Researcher: The target is a cyclic nucleotide-binding domain-containing protein from Verrucomicrobiales: MQDVLELCHGIETVTFDTGDVLLPEGGKTGLLYVLVSGAVDVIKGETPITTIRDPGAIFGEISLLLDGPHPASVEAVEPTTCHVIRTGKDYLLSHPGLSLAVSELLAARLKGMIAYLADMKAQYADRKDHLGMVDELLLDLAHRVPKR

The starting antibody Fv is: VH: EVQLVESGAEVKKPGASVKVSCKASGYTFTKYPIHWVRQAPGQRLEWMGWILVRIGTAKYSQKFQDRVTITRDTSASTAYMELSSLRSEDTAIYYCARFPRKSPDDDGEYVREGKSYWGQGTLVTVSS VL: QSALTQPASVSGSPGQSITISCTGTSSDVGDGNYVSWFQQHPGKAPKLMLYDVSKRASGVSSRFSGSKSGNTASLTISGLQAEDEADYYCSSRTDSGAYVFGGGTKLTVL

Folding the sequences together gives this model.
Amino acid sequence: MQDVLELCHGIETVTFDTGDVLLPEGGKTGLLYVLVSGAVDVIKGETPITTIRDPGAIFGEISLLLDGPHPASVEAVEPTTCHVIRTGKDYLLSHPGLSLAVSELLAARLKGMIAYLADMKAQYADRKDHLGMVDELLLDLAHRVPKR
Amino acid sequence: EVQLVESGAEVKKPGASVKVSCKASGYTFTKYPIHWVRQAPGQRLEWMGWILVRIGTAKYSQKFQDRVTITRDTSASTAYMELSSLRSEDTAIYYCARFPRKSPDDDGEYVREGKSYWGQGTLVTVSS
Amino acid sequence: QSALTQPASVSGSPGQSITISCTGTSSDVGDGNYVSWFQQHPGKAPKLMLYDVSKRASGVSSRFSGSKSGNTASLTISGLQAEDEADYYCSSRTDSGAYVFGGGTKLTVL
Repeated sequence: MQDVLELCHGIETVTFDTGDVLLPEGGKTGLLYVLVSGAVDVIKGETPITTIRDPGAIFGEISLLLDGPHPASVEAVEPTTCHVIRTGKDYLLSHPGLSLAVSELLAARLKGMIAYLADMKAQYADRKDHLGMVDELLLDLAHRVPKR
Repeated sequence: EVQLVESGAEVKKPGASVKVSCKASGYTFTKYPIHWVRQAPGQRLEWMGWILVRIGTAKYSQKFQDRVTITRDTSASTAYMELSSLRSEDTAIYYCARFPRKSPDDDGEYVREGKSYWGQGTLVTVSS
Repeated sequence: QSALTQPASVSGSPGQSITISCTGTSSDVGDGNYVSWFQQHPGKAPKLMLYDVSKRASGVSSRFSGSKSGNTASLTISGLQAEDEADYYCSSRTDSGAYVFGGGTKLTVL
């Protein structure tokens, strides 16, 4: 995980001013980023979801891997530098180290989501409302067959 | 067409506050930051600050940070700049502006809108 | 914050080329700092001429060009015309995310 930047030797960098857009929600830019320095907000609609500052953080992988629109906007909130990969999927196919890093990132996110839902299940086990439906969600996520 | 229309000229006494409005039209107001720039008579342009309109976060120049507040009302498509503890040297034209910002298109190419948009300027006169 | 350094004035005759400099520090005009240039005629709001160091704004003549070397950005106007007489300001986004303008240059066309 912390070695993602070392995997980016020779990859183009791009800089962003505060307020610049790295990924527009709903766009299909084909871009994959690795954060070198600075900070970005992840924004859904008008709602800021999180601020990301960690060098080596990866953005754009979901749209790239699923061949769909960006699910949220990513915008710079301070001067920001990223590695940019413009040939996205082809680059990942020819660079297994980076592809493994993306896979590990996604696995860690899924594990975190499962742990969060399990904690909610334990905390709200007696509820009769939608918060008490965590068991059904966990079973669905565990057994869902990916759409082709 | 993109327009920024500012509130009218104001005359203030030292120690007062002024609040200038900037109504935006012709684009999605929340998509762009709004900058505030002032110019005293015969003097250079001075950047005062900007606001990320979508989330309401503002950044101020070090010179003005103790006296300036920049806000917005997204339902009215209007940004505001308030300057407190006015002095005679605050006599200036106050502009709001929308600068180009970088964004990738669906070909992965970075584009900026190749134009800036400025309000007409608001003269604030501070005199005894 | 100190203004970026520009010459107070420059002059040229119609048809000549002139260059206006804009000098700062490595934290405001150095590598990774984008520079814009604005033209301002008397009584009017500024107009963007160049952004990202060298890119012309919409509708701006190819007579306007820009460059940057070290901590100095330059605006060059070739084929000088009477309507080019105005004040010119550079601006940059600093490493802190703030913006700064230059002191301005009065261009006189003789």

Where do they meet?

Modeller: Mainly along target residues Val14 to Leu31, with Tyr33 and a patch around Glu75. All structures and outcomes here are computed, not measured. HC and LC mark the antibody's heavy and light chains, each numbered sequentially; unmarked residues are the target's. Each mutant is made from, and compared with, the reference: the best design so far.

Researcher: Would HC Thr30→Lys/HC Pro104→Leu/LC Arg93→Trp be a stronger or weaker candidate?

Modeller: Much weaker, by prediction. HC Pro104 nestles against Val21, Leu22, Pro24, Thr29 and Leu31; leucine keeps only Pro24 and Leu31, and HC Asp106 lets go of Lys28. Proline's ring may brace this CDR-H3 loop. HC Lys30 gains a salt bridge to Glu46, while LC Trp93 forfeits one to Asp17.

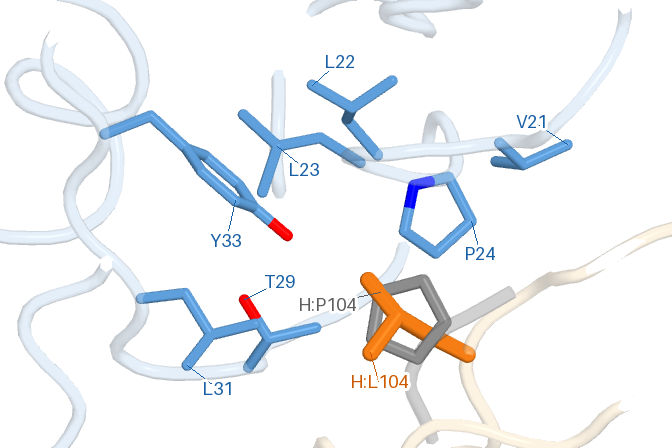
HC Pro104→Leu near Val21, Pro24 and Leu31, with the old side chain gray, the new orange and target residues blue. Throughout, dashed lines are the polar contacts of just the one model drawn; the discussion ignores those that don't recur across predictions.

Researcher: Say whether HC Leu52→Ile/HC Ile55→Asn/HC Asp107→Ser raises binding.

Modeller: In the model it does, and this becomes the reference. HC Ile52 keeps Val77 and adds Thr18, perhaps because its branching fits better. HC Asn55 gives up Pro48, and HC 107 still only grazes Thr29. No single mutation can take the credit.

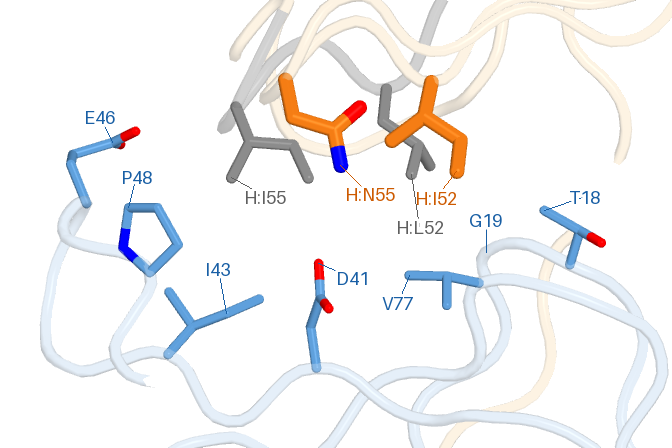
HC Leu52→Ile/HC Ile55→Asn near Thr18, Asp41, Pro48 and Val77.

Researcher: How does HC Arg101→Lys/HC Gly108→Thr/LC Gly32→Asn fare?

Modeller: Worse, as predicted. Lysine preserves the Glu75 salt bridge but loses the hydrogen bond to Gly19's backbone, which may need arginine's broader tip. HC Arg112 also loses Asp17. New contacts from HC Thr108 and LC Tyr34 don't compensate.

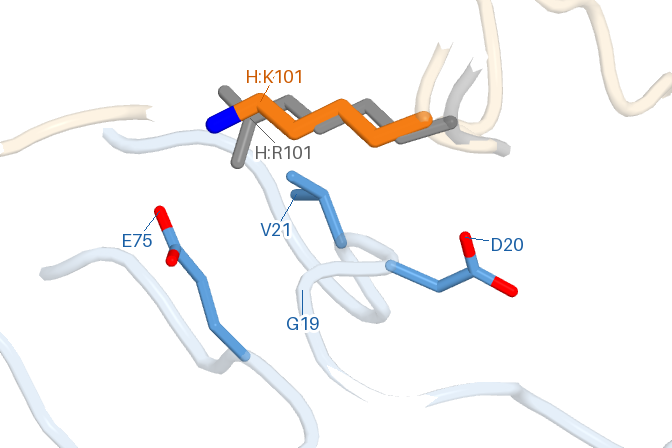
HC Arg101→Lys near Gly19, Val21 and Glu75.

Researcher: Explain what HC Asn55→Gln/LC Gly97→Arg does.

Modeller: It impairs predicted binding, although HC Gln55 now hydrogen-bonds to Asp41 and LC Arg97 rests on Pro79. The salt bridge from HC Arg112 to Asp17 disappears, a possible cost.

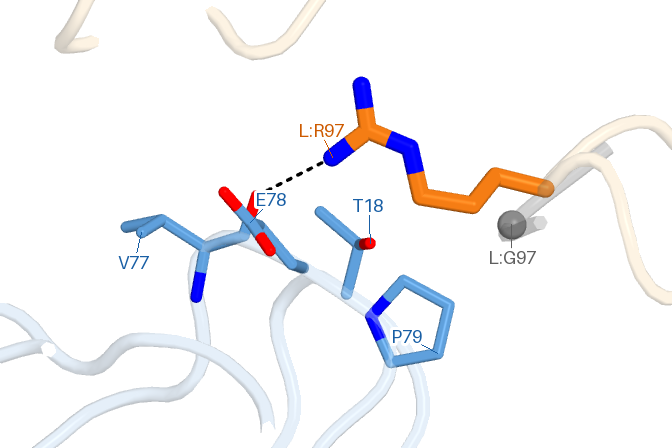
LC Gly97→Arg near Glu78 and Pro79.

Researcher: Weaker or stronger with HC Gly114→Lys?

Modeller: Stronger, computationally, so it is carried forward. Neither residue touches the target steadily, so contacts don't explain it. Replacing a flexible glycine might steady CDR-H3.

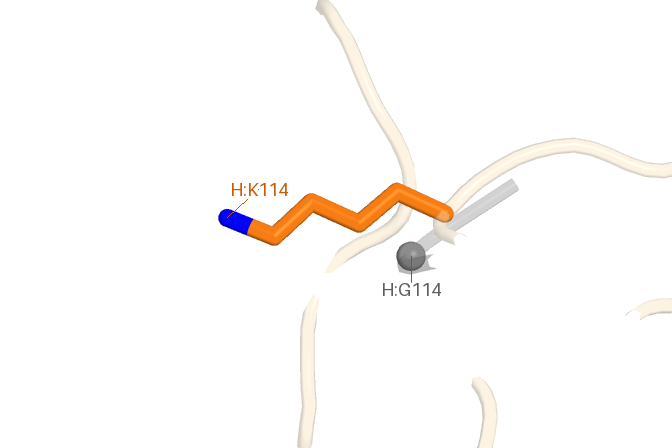
HC Gly114→Lys, with no target residue close enough to draw.

Researcher: True or false: HC Ser103→Tyr/LC Tyr99→Phe weakens binding.

Modeller: True, by prediction. The larger HC Tyr103 finds no partner beyond serine's Val21, and LC Phe99 loses a glancing touch on Asp17. These small differences leave the cause unclear.

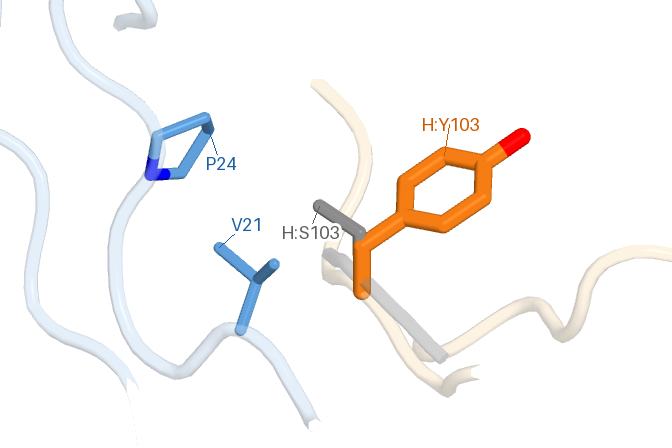
HC Ser103→Tyr near Val21 and Pro24.

Researcher: Would HC Pro33→Leu/LC Asp95→Thr be a stronger or weaker candidate?

Modeller: Stronger, the model suggests, making it the new reference. HC 33 shifts its packing from Gly19 to Thr18, while LC 95 still just brushes Pro79. LC Tyr34 gains hydrogen bonds to Thr15, though LC Arg93 loses its Asp17 salt bridge. Closer packing on Thr18 may help, as may removing an acid near this acidic surface.

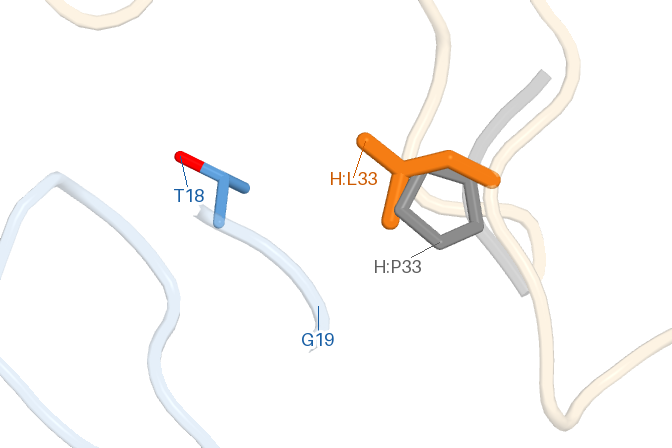
HC Pro33→Leu near Thr18 and Gly19.

Researcher: Say whether LC Tyr99→Pro raises binding.

Modeller: It doesn't; predicted binding is flat and the reference stays. In this reference LC Tyr99 hydrogen-bonds to Asp17 and lies against it. Proline does neither, and LC Tyr34 loses Phe16, so those contacts seem dispensable.

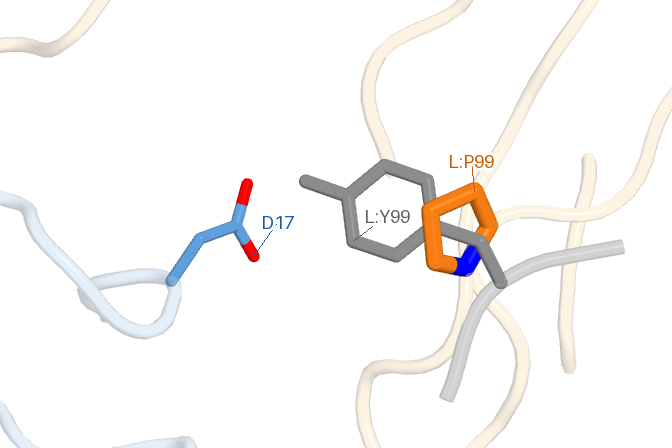
LC Tyr99→Pro near Asp17.

Researcher: How does HC Pro104→Ile/LC Tyr34→Met/LC Gly97→Ala fare?

Modeller: Far worse in the model. HC Ile104 misses Val21 and Leu22, and HC Asp106 again releases Lys28. LC Tyr34 was hydrogen-bonded to the backbone from Thr15 to Asp17; methionine, with no hydroxyl, makes no lasting contact. Either loss could outweigh LC Ala97 meeting Pro79.

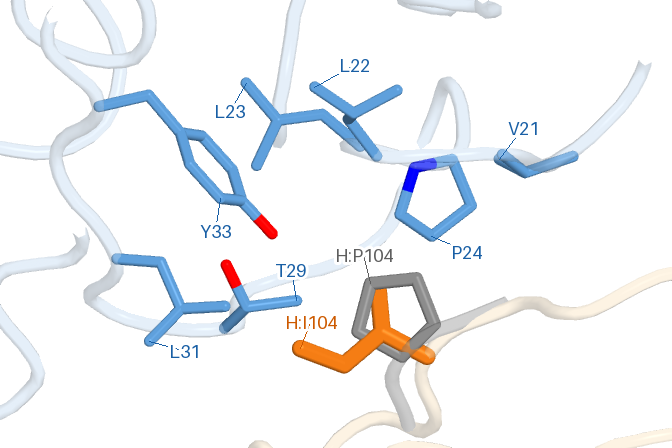
HC Pro104→Ile near Val21, Leu22, Pro24 and Leu31.

Researcher: Explain what HC Pro104→Arg/HC Gly108→Ser/HC Tyr110→Phe does.

Modeller: It severely impairs predicted binding, and the complex can't be modelled reliably. Plausibly, a long charged side chain suits proline's largely nonpolar seat poorly. Phenylalanine also lacks the hydroxyl that links HC Tyr110 to Tyr33.

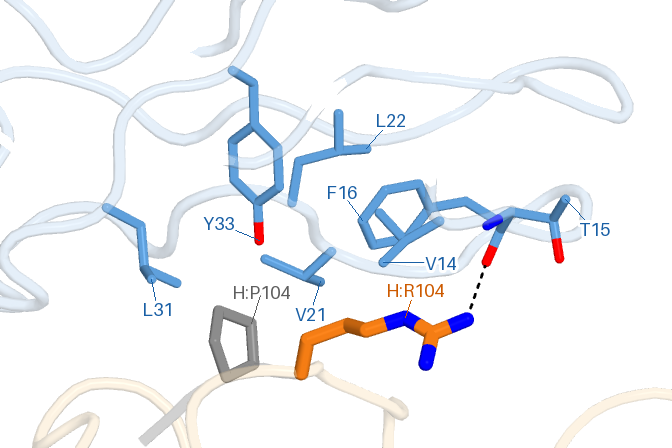
HC Pro104→Arg near Val21, Leu22, Leu31 and Tyr33.

Researcher: Weaker or stronger with HC Asn55→Tyr/HC Lys102→Arg/HC Gly108→Thr?

Modeller: Much weaker, by prediction, again without a trustworthy placement. In the reference, HC Lys102 lies along Phe16 and Asp20 and hydrogen-bonds to the backbones of Thr15 and Val21. Arginine might not fit there, but the other mutations could equally be responsible.

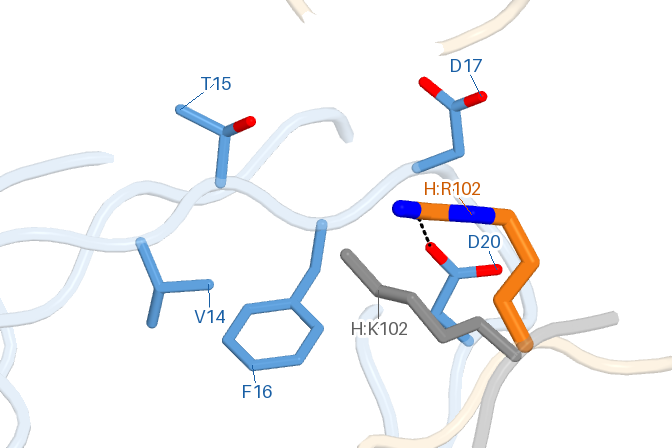
HC Lys102→Arg near Thr15, Phe16 and Asp20.

Researcher: True or false: HC Leu33→Ile/HC Arg101→Leu/HC Asp106→Gly weakens binding.

Modeller: True, in the model. Nonpolar HC Leu101 loses both the Glu75 salt bridge and the Gly19 hydrogen bond, and HC Gly106 drops the bond to Lys28's backbone. Those losses probably outweigh HC Ile33 reaching Gly19 as well as Thr18.

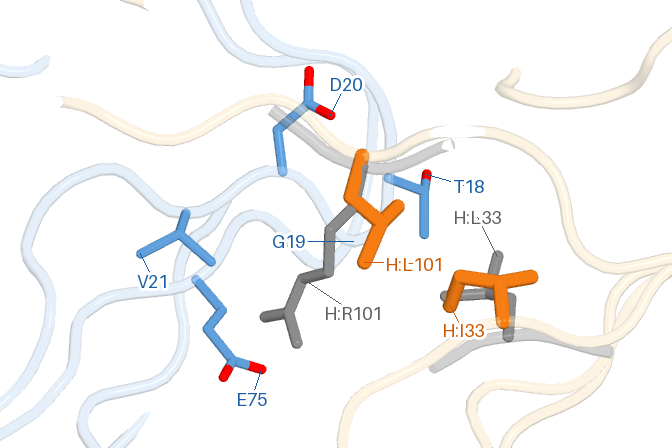
HC Arg101→Leu/HC Leu33→Ile near Thr18, Gly19 and Glu75.

Researcher: Would HC Pro104→Glu/LC Ser96→Leu be a stronger or weaker candidate?

Modeller: Far weaker, computationally. HC Glu104 hydrogen-bonds to Tyr33 but retains only Leu31 of proline's partners, and HC Asp106 loses Lys28 once more. LC 96 merely skims Pro79 either way, which points to HC 104 as the likelier cause.

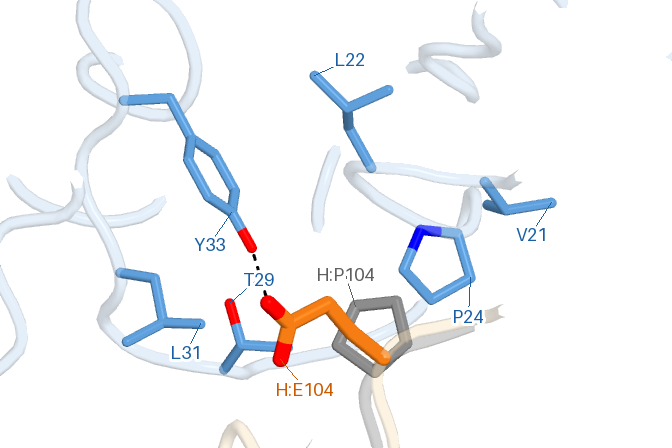
HC Pro104→Glu near Val21, Pro24, Leu31 and Tyr33.

Researcher: Say whether HC Leu33→Tyr/LC Tyr34→Asn/LC Arg93→Tyr raises binding.

Modeller: It doesn't; predicted binding falls. HC Tyr33 adds a hydrogen bond to Ala76's backbone, and LC Tyr93 trades Pro79 for Thr18. But LC Asn34 holds only Asp17, probably being too short to span Thr15 and Phe16 as tyrosine does.

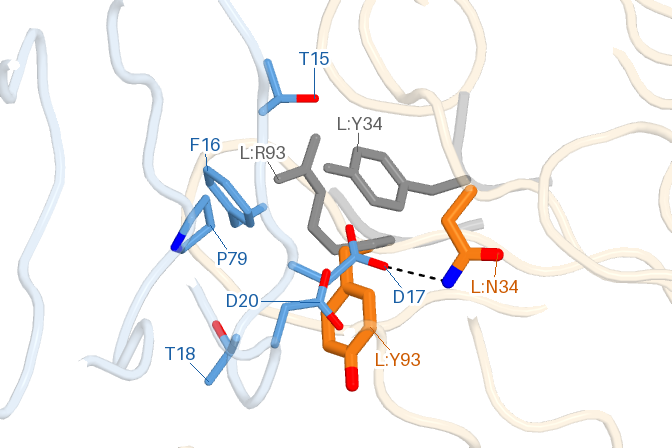
LC Tyr34→Asn/LC Arg93→Tyr near Thr15, Phe16, Asp17 and Thr18.

Researcher: Which design is best overall?

Modeller: The one carrying HC Pro33→Leu/HC Leu52→Ile/HC Ile55→Asn/HC Asp107→Ser/HC Gly114→Lys/LC Asp95→Thr. It is predicted to bind far better than the start, with a confidently modelled interface: VH: EVQLVESGAEVKKPGASVKVSCKASGYTFTKYLIHWVRQAPGQRLEWMGWIIVRNGTAKYSQKFQDRVTITRDTSASTAYMELSSLRSEDTAIYYCARFPRKSPDDSGEYVREKKSYWGQGTLVTVSS VL: QSALTQPASVSGSPGQSITISCTGTSSDVGDGNYVSWFQQHPGKAPKLMLYDVSKRASGVSSRFSGSKSGNTASLTISGLQAEDEADYYCSSRTTSGAYVFGGGTKLTVL

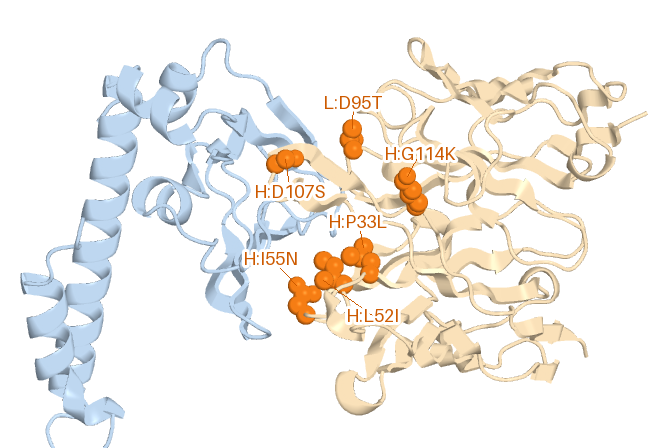
The final complex, target pale blue and binder pale orange, with side chains that differ from the start as orange spheres.

Researcher: What does this target want from a binder?

Modeller: The predictions favor a CDR-H3 fitted closely to the surface. That means compact proline at HC 104 against Val21, Leu22, Pro24 and Leu31, tyrosine at HC 110 beside Phe16 and Tyr33, lysine at HC 102 along Thr15 to Val21, and aspartate at HC 106 for Lys28's backbone. Arginines at HC 54, 101 and 112 complement Asp41, Glu75 and Asp20. Around that core, they favor aliphatic HC Leu33 and HC Ile52 on Thr18, LC Tyr34 along Thr15 to Asp17, and lysine over glycine at HC 114, away from the target.

Above all, they argue against replacing HC Pro104, and also against changing HC Arg101, HC Gly108 or LC Tyr34, though each was only altered alongside other mutations. Extra contacts at the rim are no guarantee of better predicted binding.